# Fitting an antibody to a mixed charged and nonpolar surface

A binder for this site has to cover nonpolar surface without stranding the charges that lie within it. The site is mostly helical, with arginine, lysine and glutamate among leucines, alanines and a phenylalanine, and an adjoining loop adds prolines and a tryptophan. It belongs to diaminohydroxyphosphoribosylaminopyrimidine deaminase from Alphaproteobacteria, an enzyme of riboflavin biosynthesis.

Target sequence: MPKLKADEFYMRRALELAQAQLGRTEPNPAVGCVLVRKGAIVGEGVTADGGRPHAETQAIKMAGSRAQQATAYVTLEPCSHYGQTPPCAKALIEAGIARCVIACIDPYPQVNWRGAALLQESGIDTVIGCCENEALELNAKFFKQVLAK

Starting antibody Fv: VH: DVQLQESGPSLVKPSQTLSLTCSVTGDSVTNNGWSWIRKFPGNRLEYMGYVSPSGSTYYNPSLKSRISITRDTSKNQYYLDLNSVTTEDTATYYCANLQLSYWGQGTLVTVSA VL: DIVLTQSPATLSVTPGNSVSLSCRASQSVVFMLHWYQQKSHESPRLLIKAADILDSGIPSRFSGSGSGTDFTLSINSVETEDFGMYFCQQDTKQLRTFGGGTKLEIK

Predicted complex (target, then binder):
Amino acid sequence: MPKLKADEFYMRRALELAQAQLGRTEPNPAVGCVLVRKGAIVGEGVTADGGRPHAETQAIKMAGSRAQQATAYVTLEPCSHYGQTPPCAKALIEAGIARCVIACIDPYPQVNWRGAALLQESGIDTVIGCCENEALELNAKFFKQVLAK
Amino acid sequence: DVQLQESGPSLVKPSQTLSLTCSVTGDSVTNNGWSWIRKFPGNRLEYMGYVSPSGSTYYNPSLKSRISITRDTSKNQYYLDLNSVTTEDTATYYCANLQLSYWGQGTLVTVSA
Amino acid sequence: DIVLTQSPATLSVTPGNSVSLSCRASQSVVFMLHWYQQKSHESPRLLIKAADILDSGIPSRFSGSGSGTDFTLSINSVETEDFGMYFCQQDTKQLRTFGGGTKLEIK
Repeated sequence: MPKLKADEFYMRRALELAQAQLGRTEPNPAVGCVLVRKGAIVGEGVTADGGRPHAETQAIKMAGSRAQQATAYVTLEPCSHYGQTPPCAKALIEAGIARCVIACIDPYPQVNWRGAALLQESGIDTVIGCCENEALELNAKFFKQVLAK
Repeated sequence: DVQLQESGPSLVKPSQTLSLTCSVTGDSVTNNGWSWIRKFPGNRLEYMGYVSPSGSTYYNPSLKSRISITRDTSKNQYYLDLNSVTTEDTATYYCANLQLSYWGQGTLVTVSA
Repeated sequence: DIVLTQSPATLSVTPGNSVSLSCRASQSVVFMLHWYQQKSHESPRLLIKAADILDSGIPSRFSGSGSGTDFTLSINSVETEDFGMYFCQQDTKQLRTFGGGTKLEIK
């Protein structure tokens, strides 16, 4: 499967997971994460009720050692400074992922681009914009609330 | 609150490097992403690129081989270098935050022999 | 590149009348469409963010609407300080793009 088409396939799975949680994660966005290694899903996660645990953390826990060298598909830019737990971008780095595909950047000014930049700086092959419009529509209410402030 | 101000030469000769400075006050240059935008004669705006809070950069593909955006955290400034300029690079240059909600006043740079 | 087409290019209006400015995107930008005002010898000023959110300090006579590819900026009861250029801008992609602008001038 061509890399672009494969990326869209797995990202749509992550979006399906997030869609199923929509309305249950407020005031936080609904995020999906899928970890893929050698063409197989090795981990999945979605923002739990009320916002925690984060999708990335759950996916990493499910994959265990198989997260090493995996590709992560995340519907929203991994957080860099959100809450009191370690940033999700840092968790992905520590799990040893090789590649991260992000559907959309978080438009919130304090988060905007910081998670993606952290991944790039660590040498992770970072791709932004896969299924971007679908990801923006998924969390449109949350993004507009953040932008209104 | 946040204020941005461009500085640099108003005249640059063809083939030289256009170098501009943006001074940021009211925020740390590491707390946000920062952009360069230019407005050509005729009111066409072009996004040139940004430097992220972590120091990573993005450049407009049309400028990729000629553009560099850097920053100096100790001076709270960030910079634009545009190499090998031609008269087509004559424009008003603006610095702005990544979200394009705060803009500098703009500086006209003319490229002429 | 996402192309933003603004119409009309020039709009002449008598103060006190209302106007609408159009921005059309070559592909969906969902709600990530922003509106700016630029008066002569000034920098761009953000008016509307995310299609319909009024920026802080912007008069309520300005409003935005639309989603996807078709967006409208409305100015109710135009005032003399409103004359100038208006630009739409999208940021659904790393490469931000701007519309060609609408000049609002006194009739």

All structures and binding changes here are computed, and none is measured. Binder residues are marked VH or VL and numbered sequentially along each chain, without an antibody numbering scheme. Unmarked residues belong to the target. Each variant is made from the current lead, the best design so far, and compared with it.

## VL contacts across the site

VL K49, a framework residue, hydrogen-bonds to the backbone of L147. Could VL K49R weaken the interaction with the target?

Prediction: Yes, it likely weakens it. The variant cannot be placed reliably on the target, so its contacts are unknown. Arginine keeps the charge, but its longer, flatter end may not suit a backbone contact that lysine can reach. VL K49 stays.

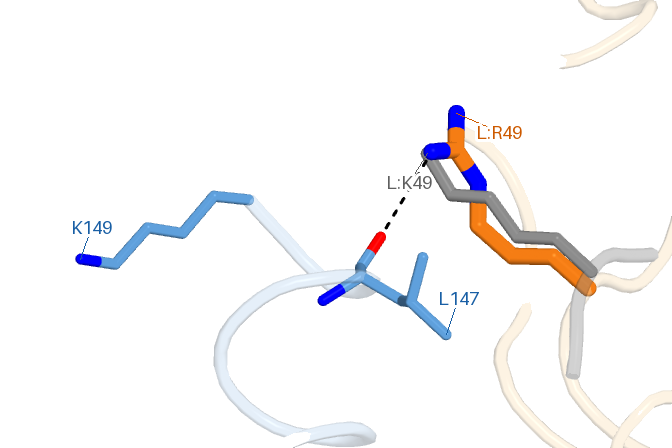
VL K49R is shown with L147 and K149, with the old side chain gray, the new one orange and target residues blue. Each close-up shows one of several predicted models, with close polar atoms joined by dashes; some don't hold up in repeat predictions, and the text doesn't count them.

VL F31 in CDR-L1 rests against L136, A140, F143 and K144, while VL I53 in CDR-L2 meets K144 and A148. Do VL F31L and VL I53L together render the binder less effective?

Prediction: Yes, far less effective, and no dependable binding geometry emerges. Both positions remain nonpolar, which suggests that shape matters: leucine lacks phenylalanine's broad ring and branches at a different carbon from isoleucine. The blame cannot be divided between the substitutions, and neither is kept.

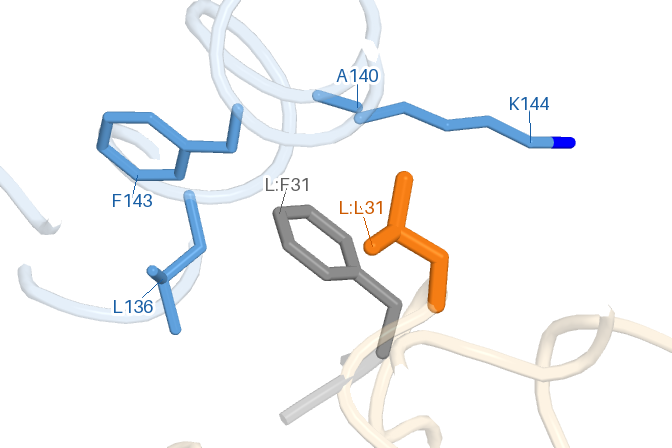
VL F31L is shown with L136, A140, F143 and K144.

VL Q94 in CDR-L3 lies against W113. Will the target be bound less tightly after VL Q94V?

Prediction: Yes, less tightly, with the variant's placement left uncertain. Valine is more hydrophobic, but it is also shorter and may not reach the indole ring as glutamine does. The starting design remains the current lead.

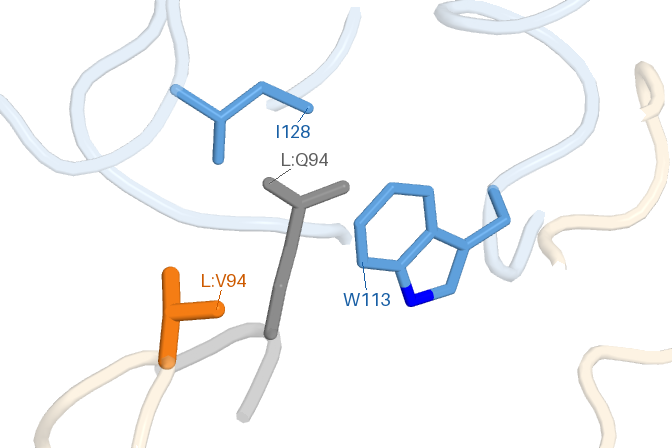
VL Q94V is shown with W113 and I128.

## The R114 helix and the CDR-L1 patch

VH G33 in CDR-H1 has no consistent contact with the target, and VH P53 in CDR-H2 only grazes N112, W113 and R114. Where does a variant with VH G33F and VH P53Y land relative to the current lead?

Prediction: Above it. VH F33 settles against W113, R114 and A117, while VH Y53 lies along R114 and hydrogen-bonds to its backbone. Elsewhere, VH N32 gains a hydrogen bond to R114, and VL M32 meets P107. The rings probably fill space that the small residues left open, though neither can be credited alone. This variant becomes the current lead.

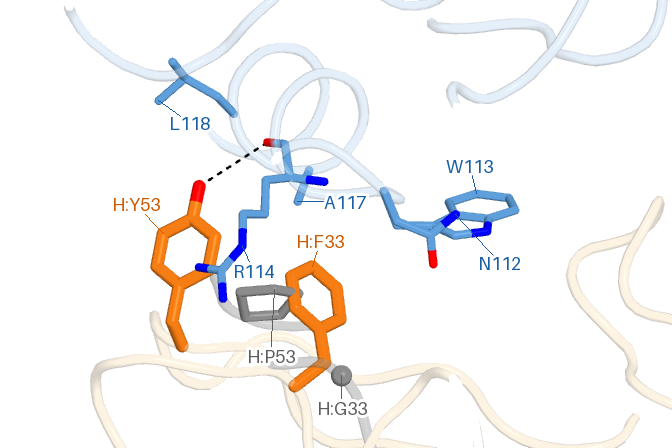
VH G33F and VH P53Y are shown with N112, W113, R114, A117 and L118.

VH N32 now hydrogen-bonds to R114, and VL F31 covers the patch from L136 to K144. What happens to binding with both VH N32L and VL F31L?

Prediction: It likely falls sharply, and the model offers no trustworthy arrangement of the complex. Leucine's side chain can supply neither the hydrogen bond nor the aromatic face. VL F31L now appears in two heavy losses, which makes it suspect, but it is never tested alone. Both substitutions are dropped.

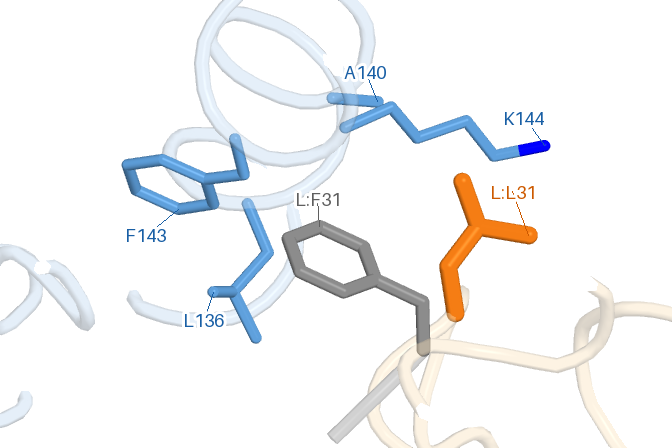
VL F31L is shown beside L136, A140, F143 and K144.

In the current lead, VH S54 hydrogen-bonds to E121. Can VH S54N be ordered without expecting a loss of binding?

Prediction: Yes, binding should hold steady. Asparagine keeps a hydrogen bond to E121 and also rests against it. Either small donor seems to satisfy the carboxylate, and the added contact brings no clear gain. VH S54 stays.

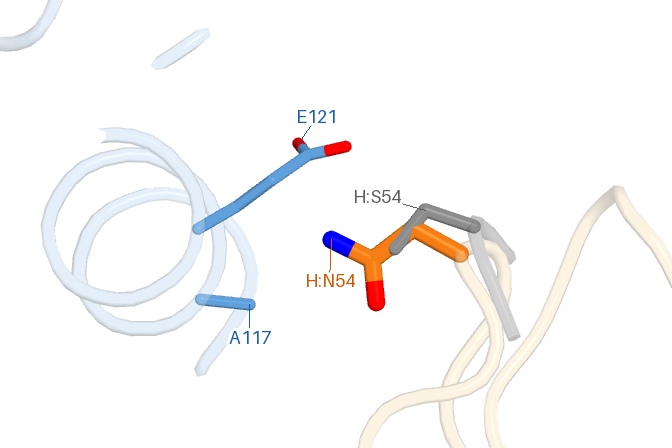
VH S54N is shown with A117 and E121.

VH N32 offers R114 a neutral amide as a hydrogen-bond partner. Could VH N32D weaken the interaction?

Prediction: Unlikely; it should stay similar. Aspartate, almost the same shape as asparagine, forms a salt bridge with R114. The added attraction may be offset by the cost of stripping water from a charged group. The current lead is unchanged.

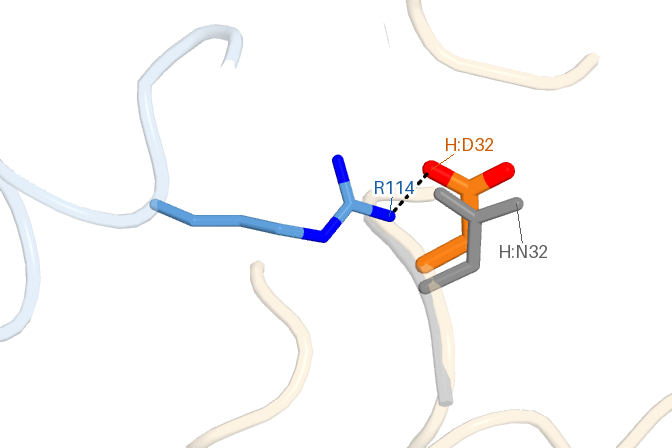
VH N32D is shown with R114.

## Polar contacts and their neighbors

VL K49 bonds to the L147 backbone, and the adjacent VL A50 lightly brushes K144 and L147. Do VL K49M and VL A50D together make the binder less effective?

Prediction: Yes, much less effective, with no reliable structure to inspect. Methionine lacks lysine's hydrogen-bonding amine. Aspartate might in principle pair with K144, but it also puts a charge beside nonpolar L147 and near acidic VL D52. Either substitution could be responsible, and neither is carried forward.

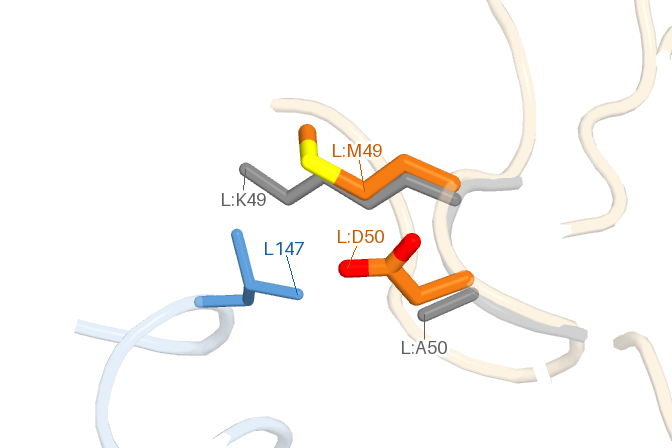
VL K49M and VL A50D are shown with L147, with the variant laid onto the earlier design's pose.

VH N32 reaches R114 with a short side chain and forms a hydrogen bond. Will the target be held less tightly after VH N32Q?

Prediction: Yes, less tightly. Glutamine loses the hydrogen bond and only skims R114. Its extra methylene probably carries the amide out of position. Since aspartate is tolerated, length appears to matter more than charge among these polar residues. VH N32 stays.

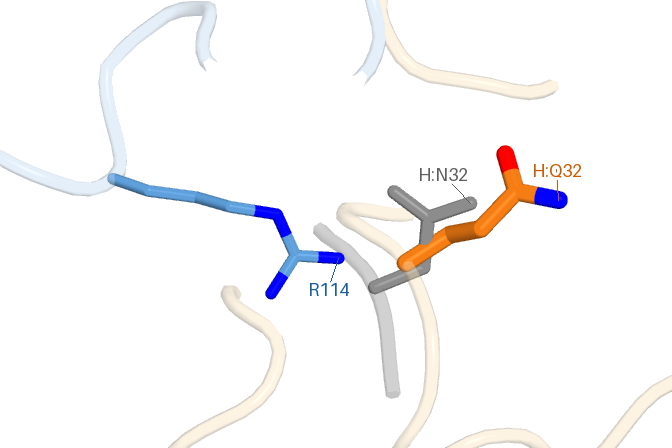
VH N32Q is shown with R114.

In CDR-L1, VL S28 makes only marginal contact with N133 in the current lead, while VL V30 sits against N133, L136 and E137. Where does a variant with VL S28H and VL V30Y land relative to that lead?

Prediction: Far below it, and how it would sit on the target is unclear. Two rings may crowd a loop that already lies close to the helix, although no contacts confirm this or single out either substitution. Both are discarded.

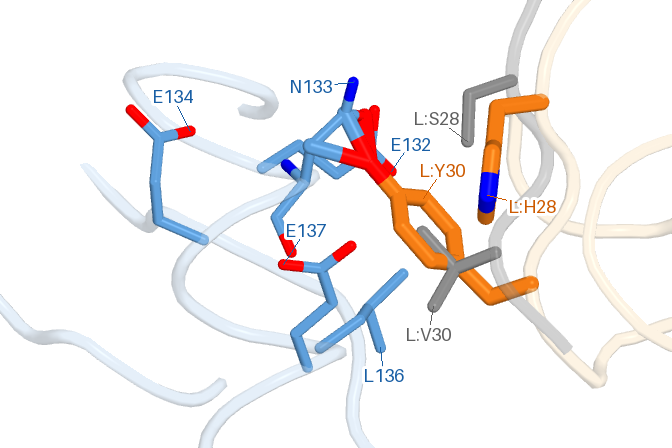
VL S28H and VL V30Y are shown with E132, N133, E134, L136 and E137.

## CDR-H2, CDR-L3 and the periphery

VH Y53 lies along R114 and hydrogen-bonds to its backbone. What happens to binding in the VH Y53F variant?

Prediction: It likely rises substantially. The hydrogen bond disappears, but the ring now contacts A117 and L118 as well as R114. Removing the hydroxyl probably lets it settle onto this nonpolar stretch without burying a polar group. A hydrogen bond can be worth less than the fit it prevents. This variant becomes the current lead.

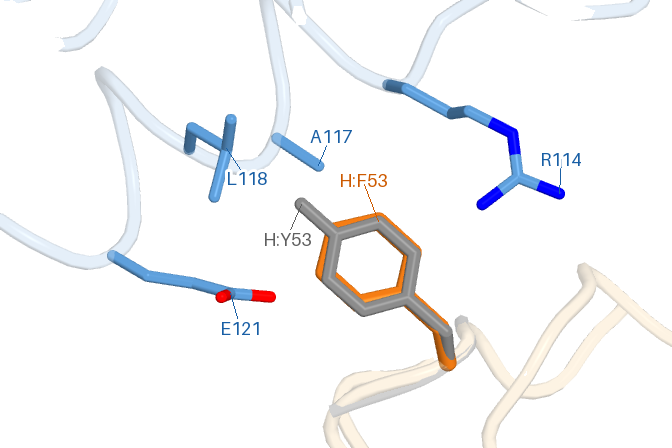
VH Y53F is shown with R114, A117, L118 and E121.

VL T92 in CDR-L3 has only a glancing contact with E132. Can VL T92I be ordered without expecting binding to suffer?

Prediction: Yes, binding should improve. Isoleucine fits against E132 and L136, and VL F31 gains contact with P107. The substitution keeps threonine's branching while replacing its hydroxyl with an ethyl group, which plausibly extends the nonpolar cover over L136. VL I92 joins the current lead.

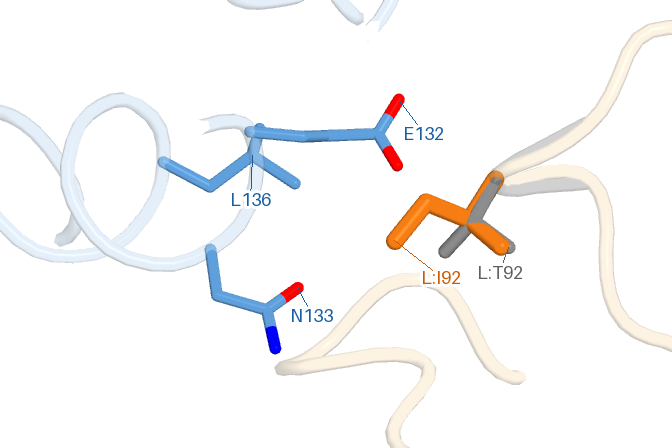
VL T92I is shown with E132, N133 and L136.

Neither VH S101 in CDR-H3 nor VL D55 in CDR-L2 touches the target consistently. Could VH S101A with VL D55E weaken the interaction?

Prediction: Unlikely; it should stay similar. Neither new residue makes a lasting contact, so these mild changes probably leave the interface undisturbed. Neither is adopted.

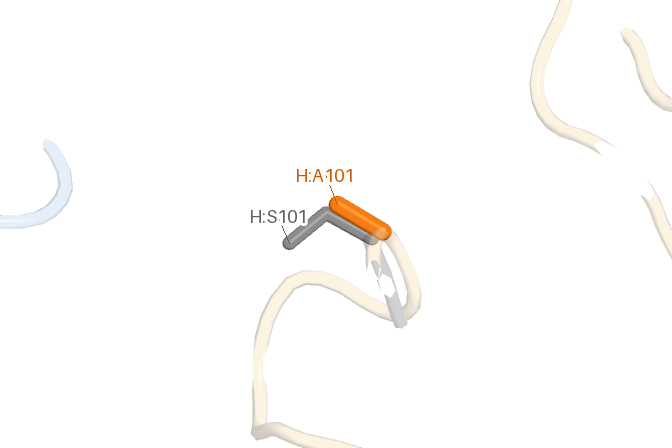
VH S101A is shown, with no target residue close enough to draw.

VH S101 has no regular partner on the target. Does VH S101A alone render the binder less effective?

Prediction: No; about equally effective. Alanine also stays clear of the target. Taken with the preceding variant, this suggests that VL D55E is roughly neutral too. The current lead stands.

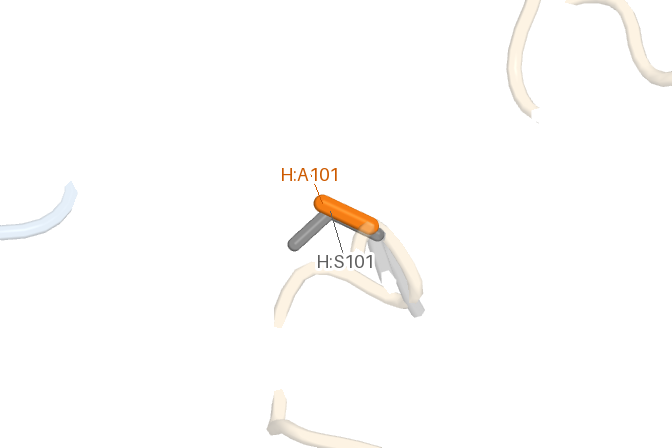
VH S101A is shown on its own, with no target residue near enough to appear.

## What this target wants from a binder

The best design carries VH G33F, VH P53F (by way of tyrosine) and VL T92I. It is predicted to bind far better than the starting design, and its interface is modelled with confidence.

Final sequence: VH: DVQLQESGPSLVKPSQTLSLTCSVTGDSVTNNFWSWIRKFPGNRLEYMGYVSFSGSTYYNPSLKSRISITRDTSKNQYYLDLNSVTTEDTATYYCANLQLSYWGQGTLVTVSA VL: DIVLTQSPATLSVTPGNSVSLSCRASQSVVFMLHWYQQKSHESPRLLIKAADILDSGIPSRFSGSGSGTDFTLSINSVETEDFGMYFCQQDIKQLRTFGGGTKLEIK

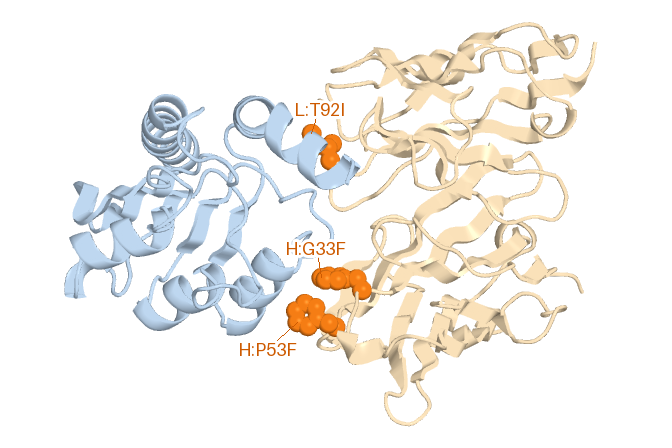
The whole final complex is shown with the target pale blue, the binder pale orange and side chains that differ from the start as orange spheres.

The predictions favor aromatic cover around the R114 helix, with VH F33 against W113 and R114, and VH F53 against R114, A117 and L118. Across the site, they favor branched nonpolar VL I92 beside L136 and retaining VL V30, VL F31 and VL I53 along the surface from N133 to A148.

At polar contacts, the predictions favor the appropriate reach: asparagine or aspartate at VH 32 for R114, serine or asparagine at VH 54 for E121, and lysine at VL 49 for the L147 backbone. Glutamine is preferred to valine at VL 94, beside W113. The salt bridges from VL D52 to K144 and VL K93 to E132 persist but are untested, as do the contacts of VH Q99 with P109 and N112.

The predictions argue against a ring hydroxyl at VH 53, a longer amide at VH 32 and arginine at VL 49. With less certainty about individual causes, they also discourage leucine at VL 31, paired rings at VL 28 and VL 30, and trading the VL 49 amine for methionine while adding an acid next door.